# Designing an antibody against a phage associated protein

The last residue of this target is an isoleucine, a greasy side chain at the very tip of the chain. It belongs to a site built from helices, strands and loops on a phage associated protein from Pseudomonadota. The binder is an antibody Fv. Both the structures and the binding effects described here are computed predictions, not measurements.

Target sequence: MMKPSESLRAAGRPIAYYPKLAKPLGGVNAAILFGHFFYWNDKTQYESGIYRTAEEIEIETGLSVQEQRTARAKLRERGVLIETEKRIEHRIYYKLNLDALMI

Starting design: VH: QVQLQQSGAEVKKPGESLKISCKGSGYDFSARYLGWVRQMPGKGLEWMGIIQLFLLNTRYSPSFQGQVTISADKSISTAYMQWSSLKASDTAMYYCARLQPVYNSNTPYQLNLVLDIWGQGTMVTVSS VL: DIQMTQSPSTLSASVGDRVTITCRASQSISNALAWYQQKPGKAPKLLIYQASTLQSGVPSRFSGSESGTEFTLTISSLQPDDFATYYCQQYYSFPWTFGQGTKLEIK

Co-folded model of the target and the binder:
């Protein structure tokens, strides 16, 4: 039987999000996805923005592909998320527009 | 169907207050931005200001800062423009319009918004 | 503030003509430019944004282009429904500003 602390370490690193943004961004899932992209926003080496697969996002946030699609749509609707599709690469790149929160 | 329905025409005297409304339907009103545009009789279009409905932040054109108040009631999907004391020079058509975020690869970190759906306008006439 | 200057102020043309309306910005606005159509007594209608991107539902005879700070709206074959006033608008920086308008009249 694993100790509680050993089981939690096996579950991976906890993630943070901004609870005060949940309602404005259209739900907890949108706020979680925003927080995920906020963490990566200044760390990407790609000119087109953040590259994270749906699988990578699901592993790190627990959001299913469908939950990600819904959350992405809410963030795009608000002007907070920009998506660039590179069809030849079969990739979607993400950028946050933080000015949408500071007008 | 996306619509913005504005309140009816107003005839007022100088010094009176006024609050006009713009009601959105057919989309998630509180998820968007709404802009206000003035058109004086026989003249062009003037941007007055915007409201970001999901945070209720406002930004005014310098020409209108302190002259009007932009507000909203999200529970009834309605935005407002308000004057505390009308002047004859406030005689104009007033439009509300929904703002659509658009991506601009040349300005990827700027907020680019376009006025994609317009209300029918509210004519305000201020005369003695 | 960024000034938008339209030319001509009035344009007379016939059905079937190719017409061009020009808008100049007083400084660089990238491609952050929109075109609106307004008929008498009606609200403006968005035609083009990003200088050249056609709004959904707008006929393909409308097109836009840019060169430096000069922007053009072109109607390739004028239809009776196209007689209206046209406005450009920059959304590059606050305050947003419109051109003074171009009235397109039937010849």
């Amino acid at each position: 039987m694993m100790k509680p602390s050993e089981s939690l370490r096996a579950a991976g690193r906890p993630i943070a999000y901004y609870p005060k943004l949940a309602k404005p961004l259209g739900g907890v899932n949108a706020a979680i996805l925003f927080g995920h992209f906020f963490y990566w926003n200044d760390k990407t080496q790609y000119e087109s923005g953040i590259y994270r697969t749906a699988e990578e996002i699901e592993i790190e946030t627990g959001l299913s592909v469908q939950e990600q699609r819904t959350a992405r749509a809410k963030l795009r609707e608000r002007g907070v998320l920009i998506e660039t599709e590179k069809r030849i690469e079969h990739r979607i790149y993400y950028k946050l527009n933080l000015d949408a929160l500071m007008i | 169907q996306v619509q913005l329905q504005q309140s009816g025409a107003e005839v007022k005297k100088p010094g009176e207050s006024l609050k006009i409304s713009c009601k959105g339907s057919g989309y998630d009103f509180s998820a968007r931005y709404l802009g206000w545009v003035r058109q004086m009789p026989g003249k062009g279009l003037e941007w007055m200001g915007i409201i970001q409905l999901f945070l209720l932040n406002t930004r005014y054109s310098p020409s209108f800062q302190g002259q009007v108040t932009i507000s909203a009631d999200k529970s009834i999907s309605t935005a407002y423009m308000q004057w505390s004391s009308l002047k004859a020079s406030d005689t104009a058509m007033y439009y509300c319009a929904r703002l659509q975020p658009v991506y601009n690869s040349n300005t990827p970190y700027q907020l680019n918004l376009v006025l994609d759906i317009w209300g029918q306008g509210t004519m305000v006439t201020v005369s003695s | 503030d960024i000034q938008m200057t339209q030319s001509p102020s009035t344009l007379s043309a016939s059905v079937g003509d190719r017409v061009t309306i020009t808008c100049r910005a007083s400084q660089s606005i990238s491609n952050a430019l929109a075109w609106y159509q307004q008929k008498p007594g009606k609200a403006p209608k968005l035609l083009i944004y990003q200088a050249s991107t056609l709004q959904s539902g707008v006929p393909s005879r409308f097109s836009g282009s840019e060169s430096g700070t000069e922007f053009t709206l072109t109607i390739s074959s004028l239809q009776p429904d196209d007689f209206a006033t046209y406005y450009c608008q920059q959304y590059y920086s606050f305050p947003w500003t419109f051109g003074q308008g171009t009235k397109l009249e039937i010849k």

Binder residues carry H: for the heavy chain or L: for the light chain, and target residues have no prefix. Numbering is sequential along each chain and follows no antibody scheme.

At the start, the heavy chain makes the contacts. CDR-H1 faces E77 and R78, CDR-H2 covers P24, A100, L101 and the terminal I103, and CDR-H3 runs from G79 past I82 to K95 and N97. Each design edits the running best, which is initially the starting design.

## H:D28->L and H:Y103->F

H:D28 in CDR-H1 sits near the like-charged E77, while H:Y103 in CDR-H3 rests against I82. Introducing H:D28->L and H:Y103->F is predicted to lower binding, and both are dropped. The model cannot place this variant reliably. Removing a repulsion sounds attractive, but any benefit is hidden in the pair, and neither edit can be blamed alone.

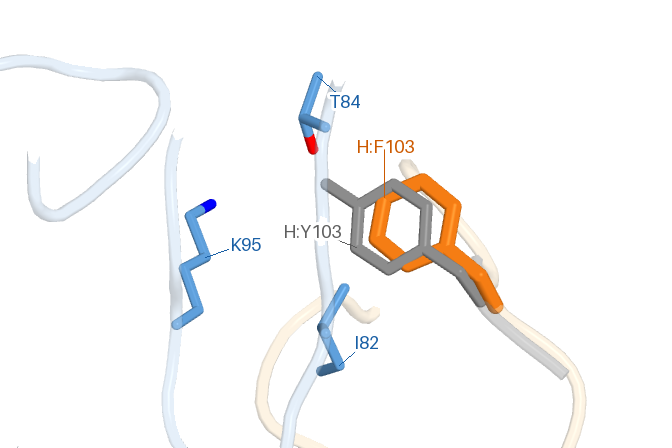
H:Y103->F near I82, T84 and K95, with the old side chain gray, the new one orange and target residues blue. These views use one predicted model apiece and draw its polar contacts as dashes; the description keeps to bonds found in a majority of the models.

## H:F54->W

H:F54 in CDR-H2 lays its ring against P24 and R78. For the H:F54->W variant, the predicted affinity declines sharply, so phenylalanine stays. No dependable pose emerges. The larger indole may simply not fit between these helical residues.

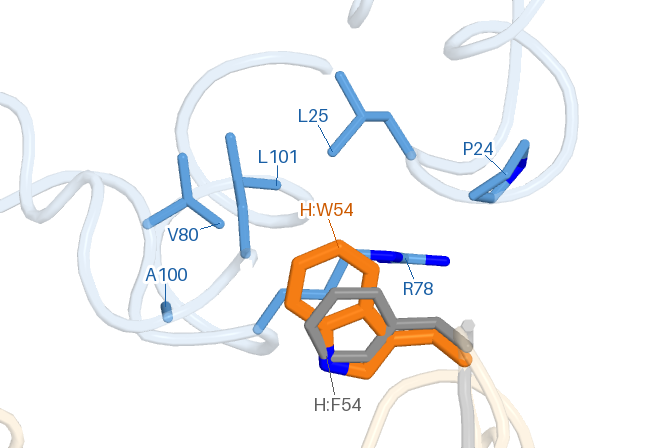
H:F54->W among P24, R78, A100 and L101.

## H:A31->H

The methyl group of H:A31 in CDR-H1 touches E77. Versus the running best, the H:A31->H variant is predicted to be a far weaker binder and is discarded. Its position on the target is uncertain, but a ring plausibly crowds a spot where alanine lies close to the helix.

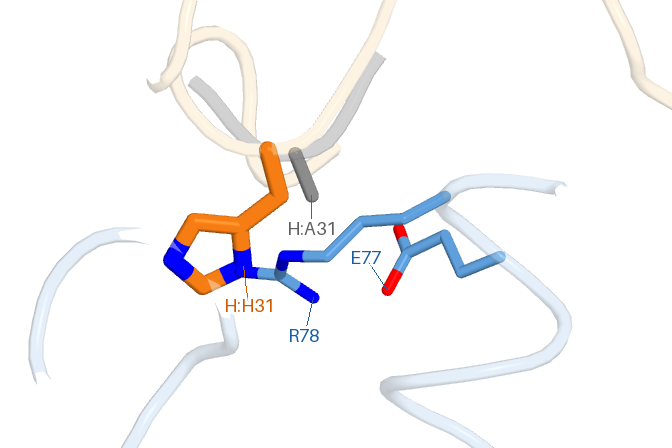
H:A31->H beside E77 and R78, laid onto the earlier design's pose.

## H:Y103->R

H:Y103 leans on the strand residue I82. Put simply, H:Y103->R is expected to make this binder stick about as tightly as before, and the running best is unchanged. Arginine only grazes I82, E83 and T84, which suggests that the aromatic contact is not essential here.

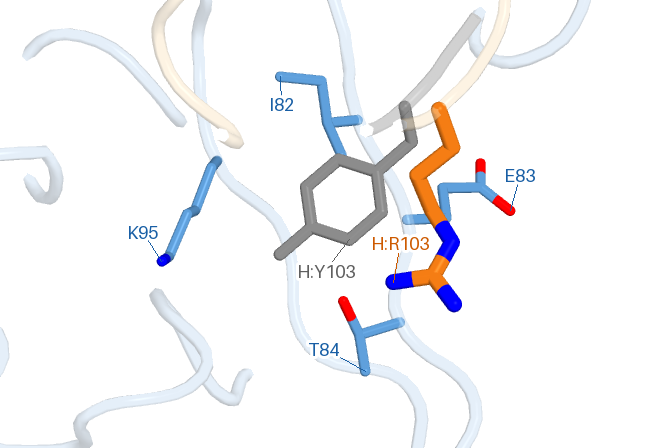
H:Y103->R alongside I82, E83 and T84.

## H:P101->H

H:P101 in CDR-H3 sits against the loop residue G79. Binding is modelled for H:P101->H, which hurts it, so proline is retained. The variant has no trustworthy pose. Glycine allows a close approach, and a compact, rigid proline may use that space better than histidine can.

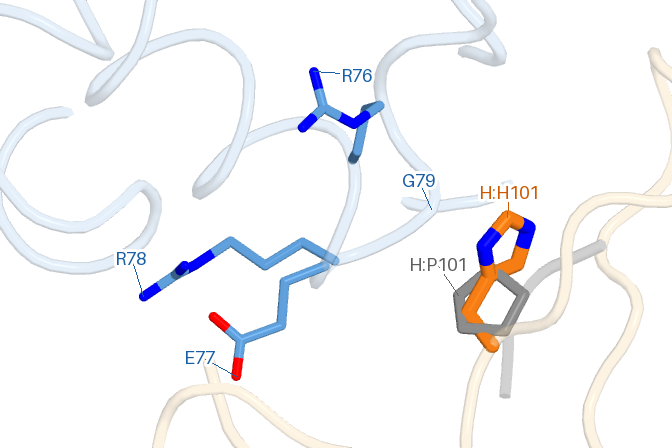
H:P101->H near G79 and the neighboring R76, E77 and R78.

## H:Q52->I

H:Q52 in CDR-H2 hydrogen bonds to the A100 backbone and lies against I103. Introducing H:Q52->I is predicted to lower binding greatly, and it is set aside. The model finds no convincing arrangement. Isoleucine could suit the greasy I103, but it cannot replace the amide's hydrogen bond, a likely source of the loss.

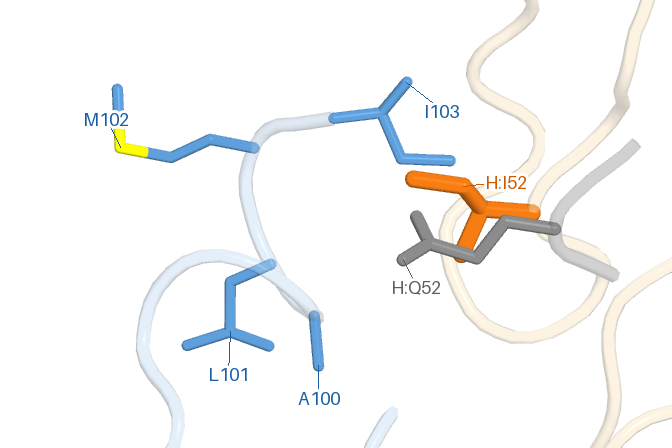
H:Q52->I next to A100, L101 and I103.

## H:Y109->P

H:Y109 in CDR-H3 rests on K95. For the H:Y109->P variant, the predicted affinity improves, making it the running best. Proline contacts I82 and N97 as well as K95, although H:Y33 loses its hydrogen bond to the A100 backbone. The ring probably stiffens the loop while settling against the strands.

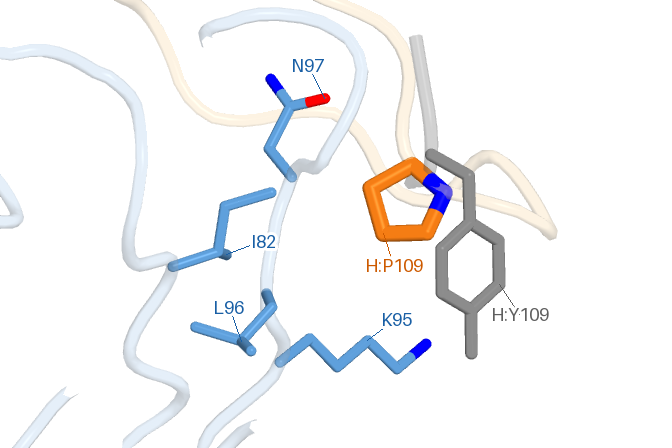
H:Y109->P against I82, K95 and N97.

## H:I50->F and H:Q52->W

H:I50 and H:Q52 both touch I103, and the glutamine also bonds to the A100 backbone. Versus the running best, the variant with H:I50->F and H:Q52->W is predicted to be much the weaker binder, and neither edit is kept. No reliable pose is found. Crowding around I103 and loss of the glutamine's bond are both plausible causes.

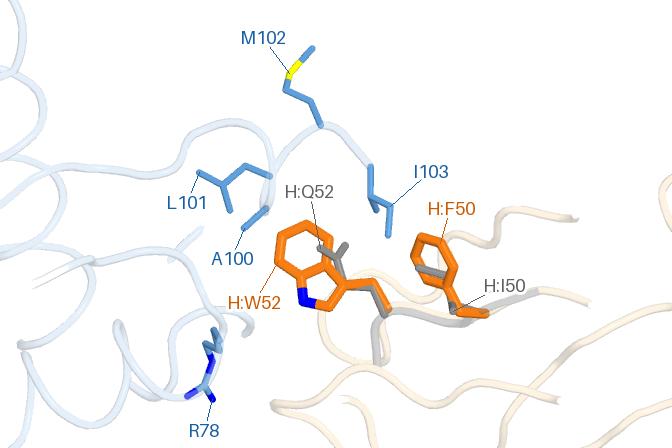
H:I50->F and H:Q52->W near A100 and I103, laid onto the earlier design's pose.

## H:Q110->R

In the running best, H:Q110 of CDR-H3 only brushes N97 and D99. Put simply, H:Q110->R is expected to make this binder stick more tightly, and it is carried forward with H:P109. Position 110 regains the backbone hydrogen bond to N97 seen at the start, and H:T107 gains a hydrogen bond to K95. Arginine may help by repositioning the loop. The acidic D99 is nearby, but no salt bridge appears.

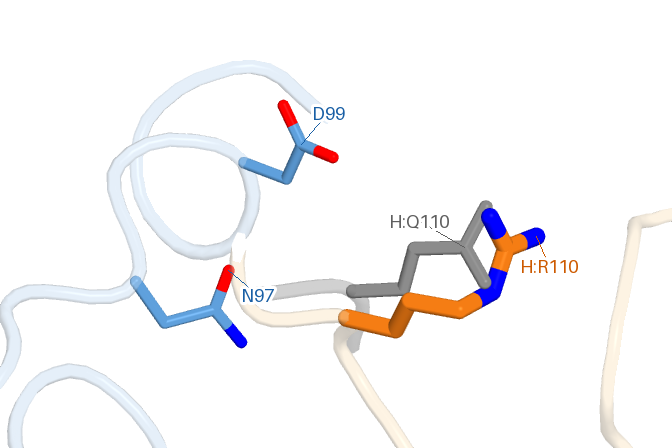
H:Q110->R beside N97 and D99.

## H:F54->R and H:R110->Q

H:F54 contacts P24 and R78, and H:R110 makes its backbone hydrogen bond to N97. Binding is modelled for H:F54->R with H:R110->Q, which hurts it badly, so the running best stands. The pose is unresolved. The pair undoes the preceding gain and puts a positive charge near R78, and either could contribute.

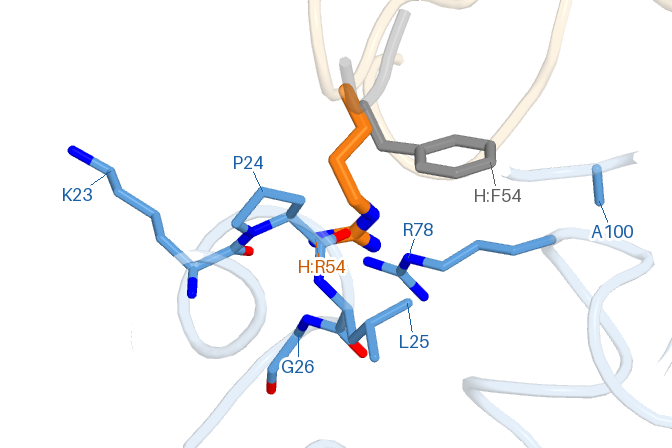
H:F54->R near K23, P24 and R78, laid onto the earlier design's pose.

## H:F54->H and H:P101->S

H:F54 covers P24 and R78, while H:P101 meets G79. Introducing H:F54->H and H:P101->S is predicted to lower binding steeply, and both are rejected. The model gives no firm placement. Each edit makes a nonpolar contact more polar, a possible cost that cannot be divided between them.

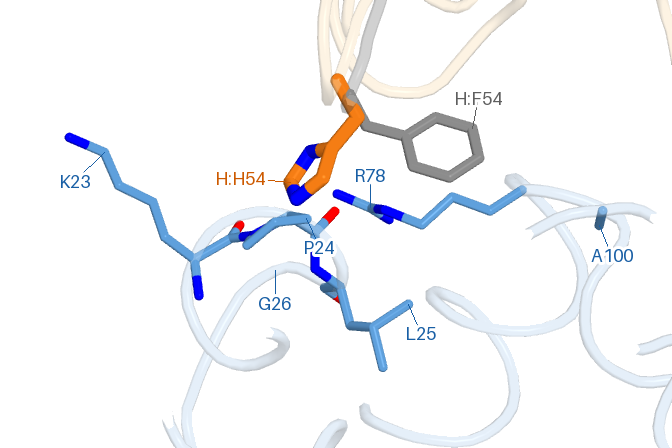
H:F54->H near P24, R78 and A100, laid onto the earlier design's pose.

## H:A31->Y and H:F54->W

H:A31 touches E77, and H:F54 sits against the adjacent R78 and P24. For the variant with H:A31->Y and H:F54->W, the predicted affinity falls a long way, and the pair is dropped. No credible pose results. Tryptophan was already costly alone, and tyrosine at position 31 evidently does not rescue it.

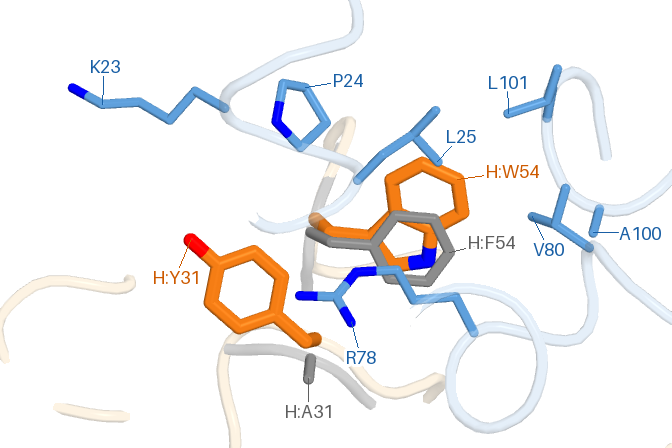
H:A31->Y and H:F54->W, with target residues including P24, R78 and A100.

## H:P109->S

H:P109 nestles against I82, K95 and N97. Versus the running best, the H:P109->S variant is predicted to bind far more weakly, so proline remains. Serine makes only glancing contact with N97 and D99, and the bond from H:T107 to K95 disappears. Since proline outperforms both tyrosine and serine, its shape and rigidity probably matter more than small size alone.

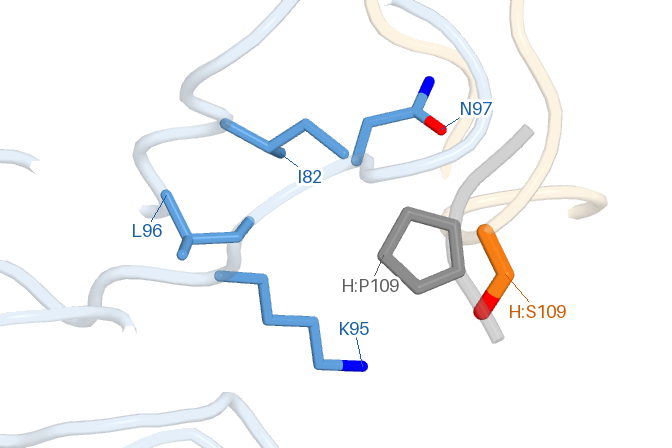
H:P109->S near I82, K95 and N97.

## H:F54->Y and H:P101->Q

The starting points are H:F54 on P24 and R78, and H:P101 on G79. Put simply, H:F54->Y with H:P101->Q is expected to make this binder stick much less tightly, and neither is adopted.

Tyrosine keeps the old contacts, adds A100 and hydrogen bonds to the R78 and A100 backbones. Glutamine still touches G79, and H:A31 reaches R78. However, H:Y33 loses its bond to R78, H:Q52 leaves I103, and H:T107 loses K95. The new bonds may come at the expense of the surrounding fit.

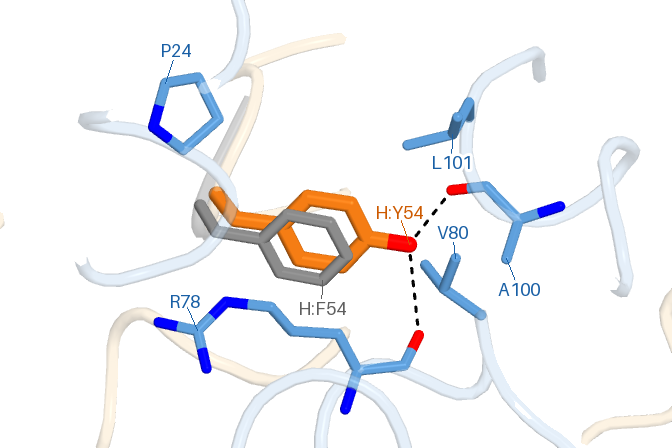
H:F54->Y among P24, R78, A100 and L101.

## H:Q52->V and H:F54->Y

H:Q52 bonds to the A100 backbone and touches I103, while H:F54 meets P24 and R78. Binding is modelled for H:Q52->V with H:F54->Y, which hurts it severely, and the running best holds. Valine keeps the I103 contact, joined by H:L111, but gives up the hydrogen bond. Tyrosine again bonds to the R78 and A100 backbones, apparently without compensating. Its own effect is unknown, since it is never tested alone.

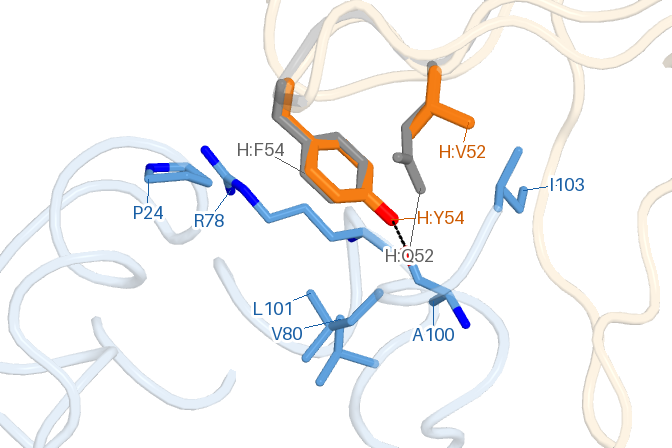
H:Q52->V and H:F54->Y with P24, R78, A100 and I103.

## H:T107->I

H:T107 in CDR-H3 hydrogen bonds to K95. Introducing H:T107->I is predicted to lower binding, so threonine stays. Isoleucine hardly reaches the lysine. Both side chains branch at the beta carbon, which points to the missing hydroxyl as the likely cause.

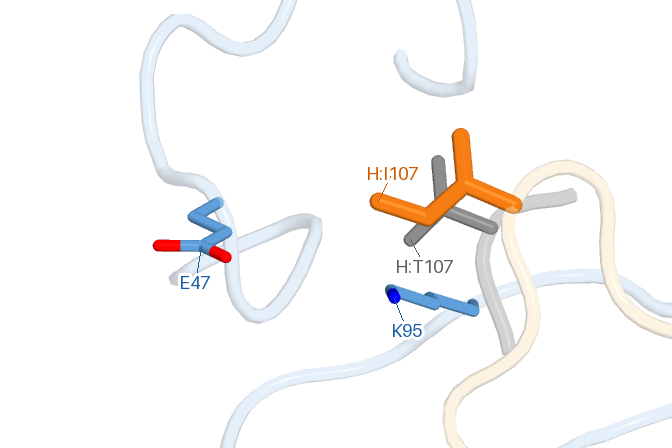
H:T107->I near K95 and E47.

## H:Y33->V and H:N106->Y

H:Y33 in CDR-H1 lies against R78 and bonds to its backbone, whereas H:N106 in CDR-H3 just skims K95. For the variant with H:Y33->V and H:N106->Y, the predicted affinity declines, and both edits are discarded.

Valine has no lasting target contact, and the new tyrosine still only skims K95. H:A31 gains R78 and H:L111 gains D99, but the salt bridge from H:R32 to E77 and the bond from H:T107 to K95 are lost. Removing H:Y33 is the likelier cause, though the pair cannot prove it.

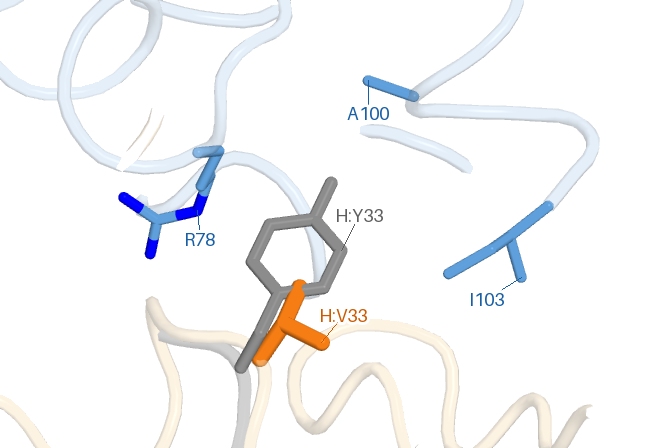
H:Y33->V near R78, A100 and I103.

## H:R32->K and L:W96->L

H:R32 in CDR-H1 presses against E77 and forms a salt bridge with it. L:W96 in CDR-L3 has no persistent contact with the target. Versus the running best, the variant with H:R32->K and L:W96->L is predicted to be the stronger binder, and both edits are kept. Lysine preserves the packing and the salt bridge, and leucine likewise stays clear of the target. The contacts do not explain the gain, and neither edit can claim it alone.

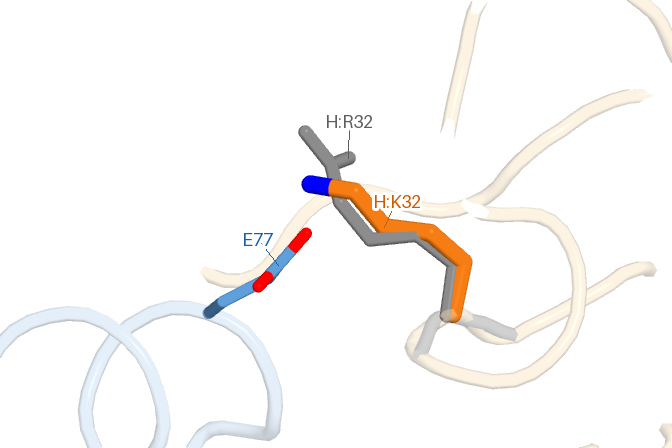
H:R32->K beside E77.

## The final design

That last variant is the overall best, predicted to bind far better than the start and with a confidently modelled interface. It carries H:Y109->P, H:Q110->R, H:R32->K and L:W96->L.

Final design: VH: QVQLQQSGAEVKKPGESLKISCKGSGYDFSAKYLGWVRQMPGKGLEWMGIIQLFLLNTRYSPSFQGQVTISADKSISTAYMQWSSLKASDTAMYYCARLQPVYNSNTPPRLNLVLDIWGQGTMVTVSS VL: DIQMTQSPSTLSASVGDRVTITCRASQSISNALAWYQQKPGKAPKLLIYQASTLQSGVPSRFSGSESGTEFTLTISSLQPDDFATYYCQQYYSFPLTFGQGTKLEIK

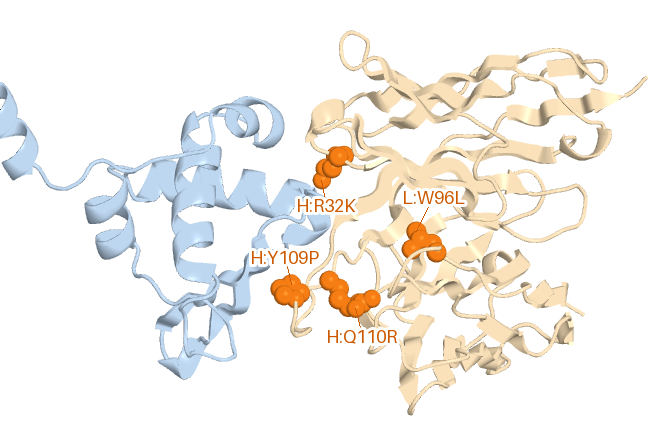
The whole final complex, with the target pale blue, the binder pale orange and side chains that differ from the start as orange spheres.

## What this target wants

Along the helix bearing E77 and R78, the predictions favor a small H:A31, a positive charge at H:32 to pair with E77, and H:Y33 to reach the R78 backbone. Next to them, they favor a plain phenyl ring at H:54 against P24 and R78, and a compact H:P101 over G79.

At the target's tail, they favor the amide of H:Q52, which bonds to the A100 backbone while touching I103. H:L55, H:N57 and H:L111 complete this patch, though alternatives there are untested.

Across the strands, they favor H:P109 against I82, K95 and N97, the hydroxyl of H:T107 for K95, and H:R110 with its backbone bond to N97. H:Y103 ends up touching I82 and bonding to T84, although arginine was tolerated there earlier.

The predictions argue against bulkier rings at H:31, H:54 and H:101, nonpolar replacements at H:52 and H:107, and serine at H:109. They also caution against judging an edit by its new hydrogen bonds without checking what its neighbors lose.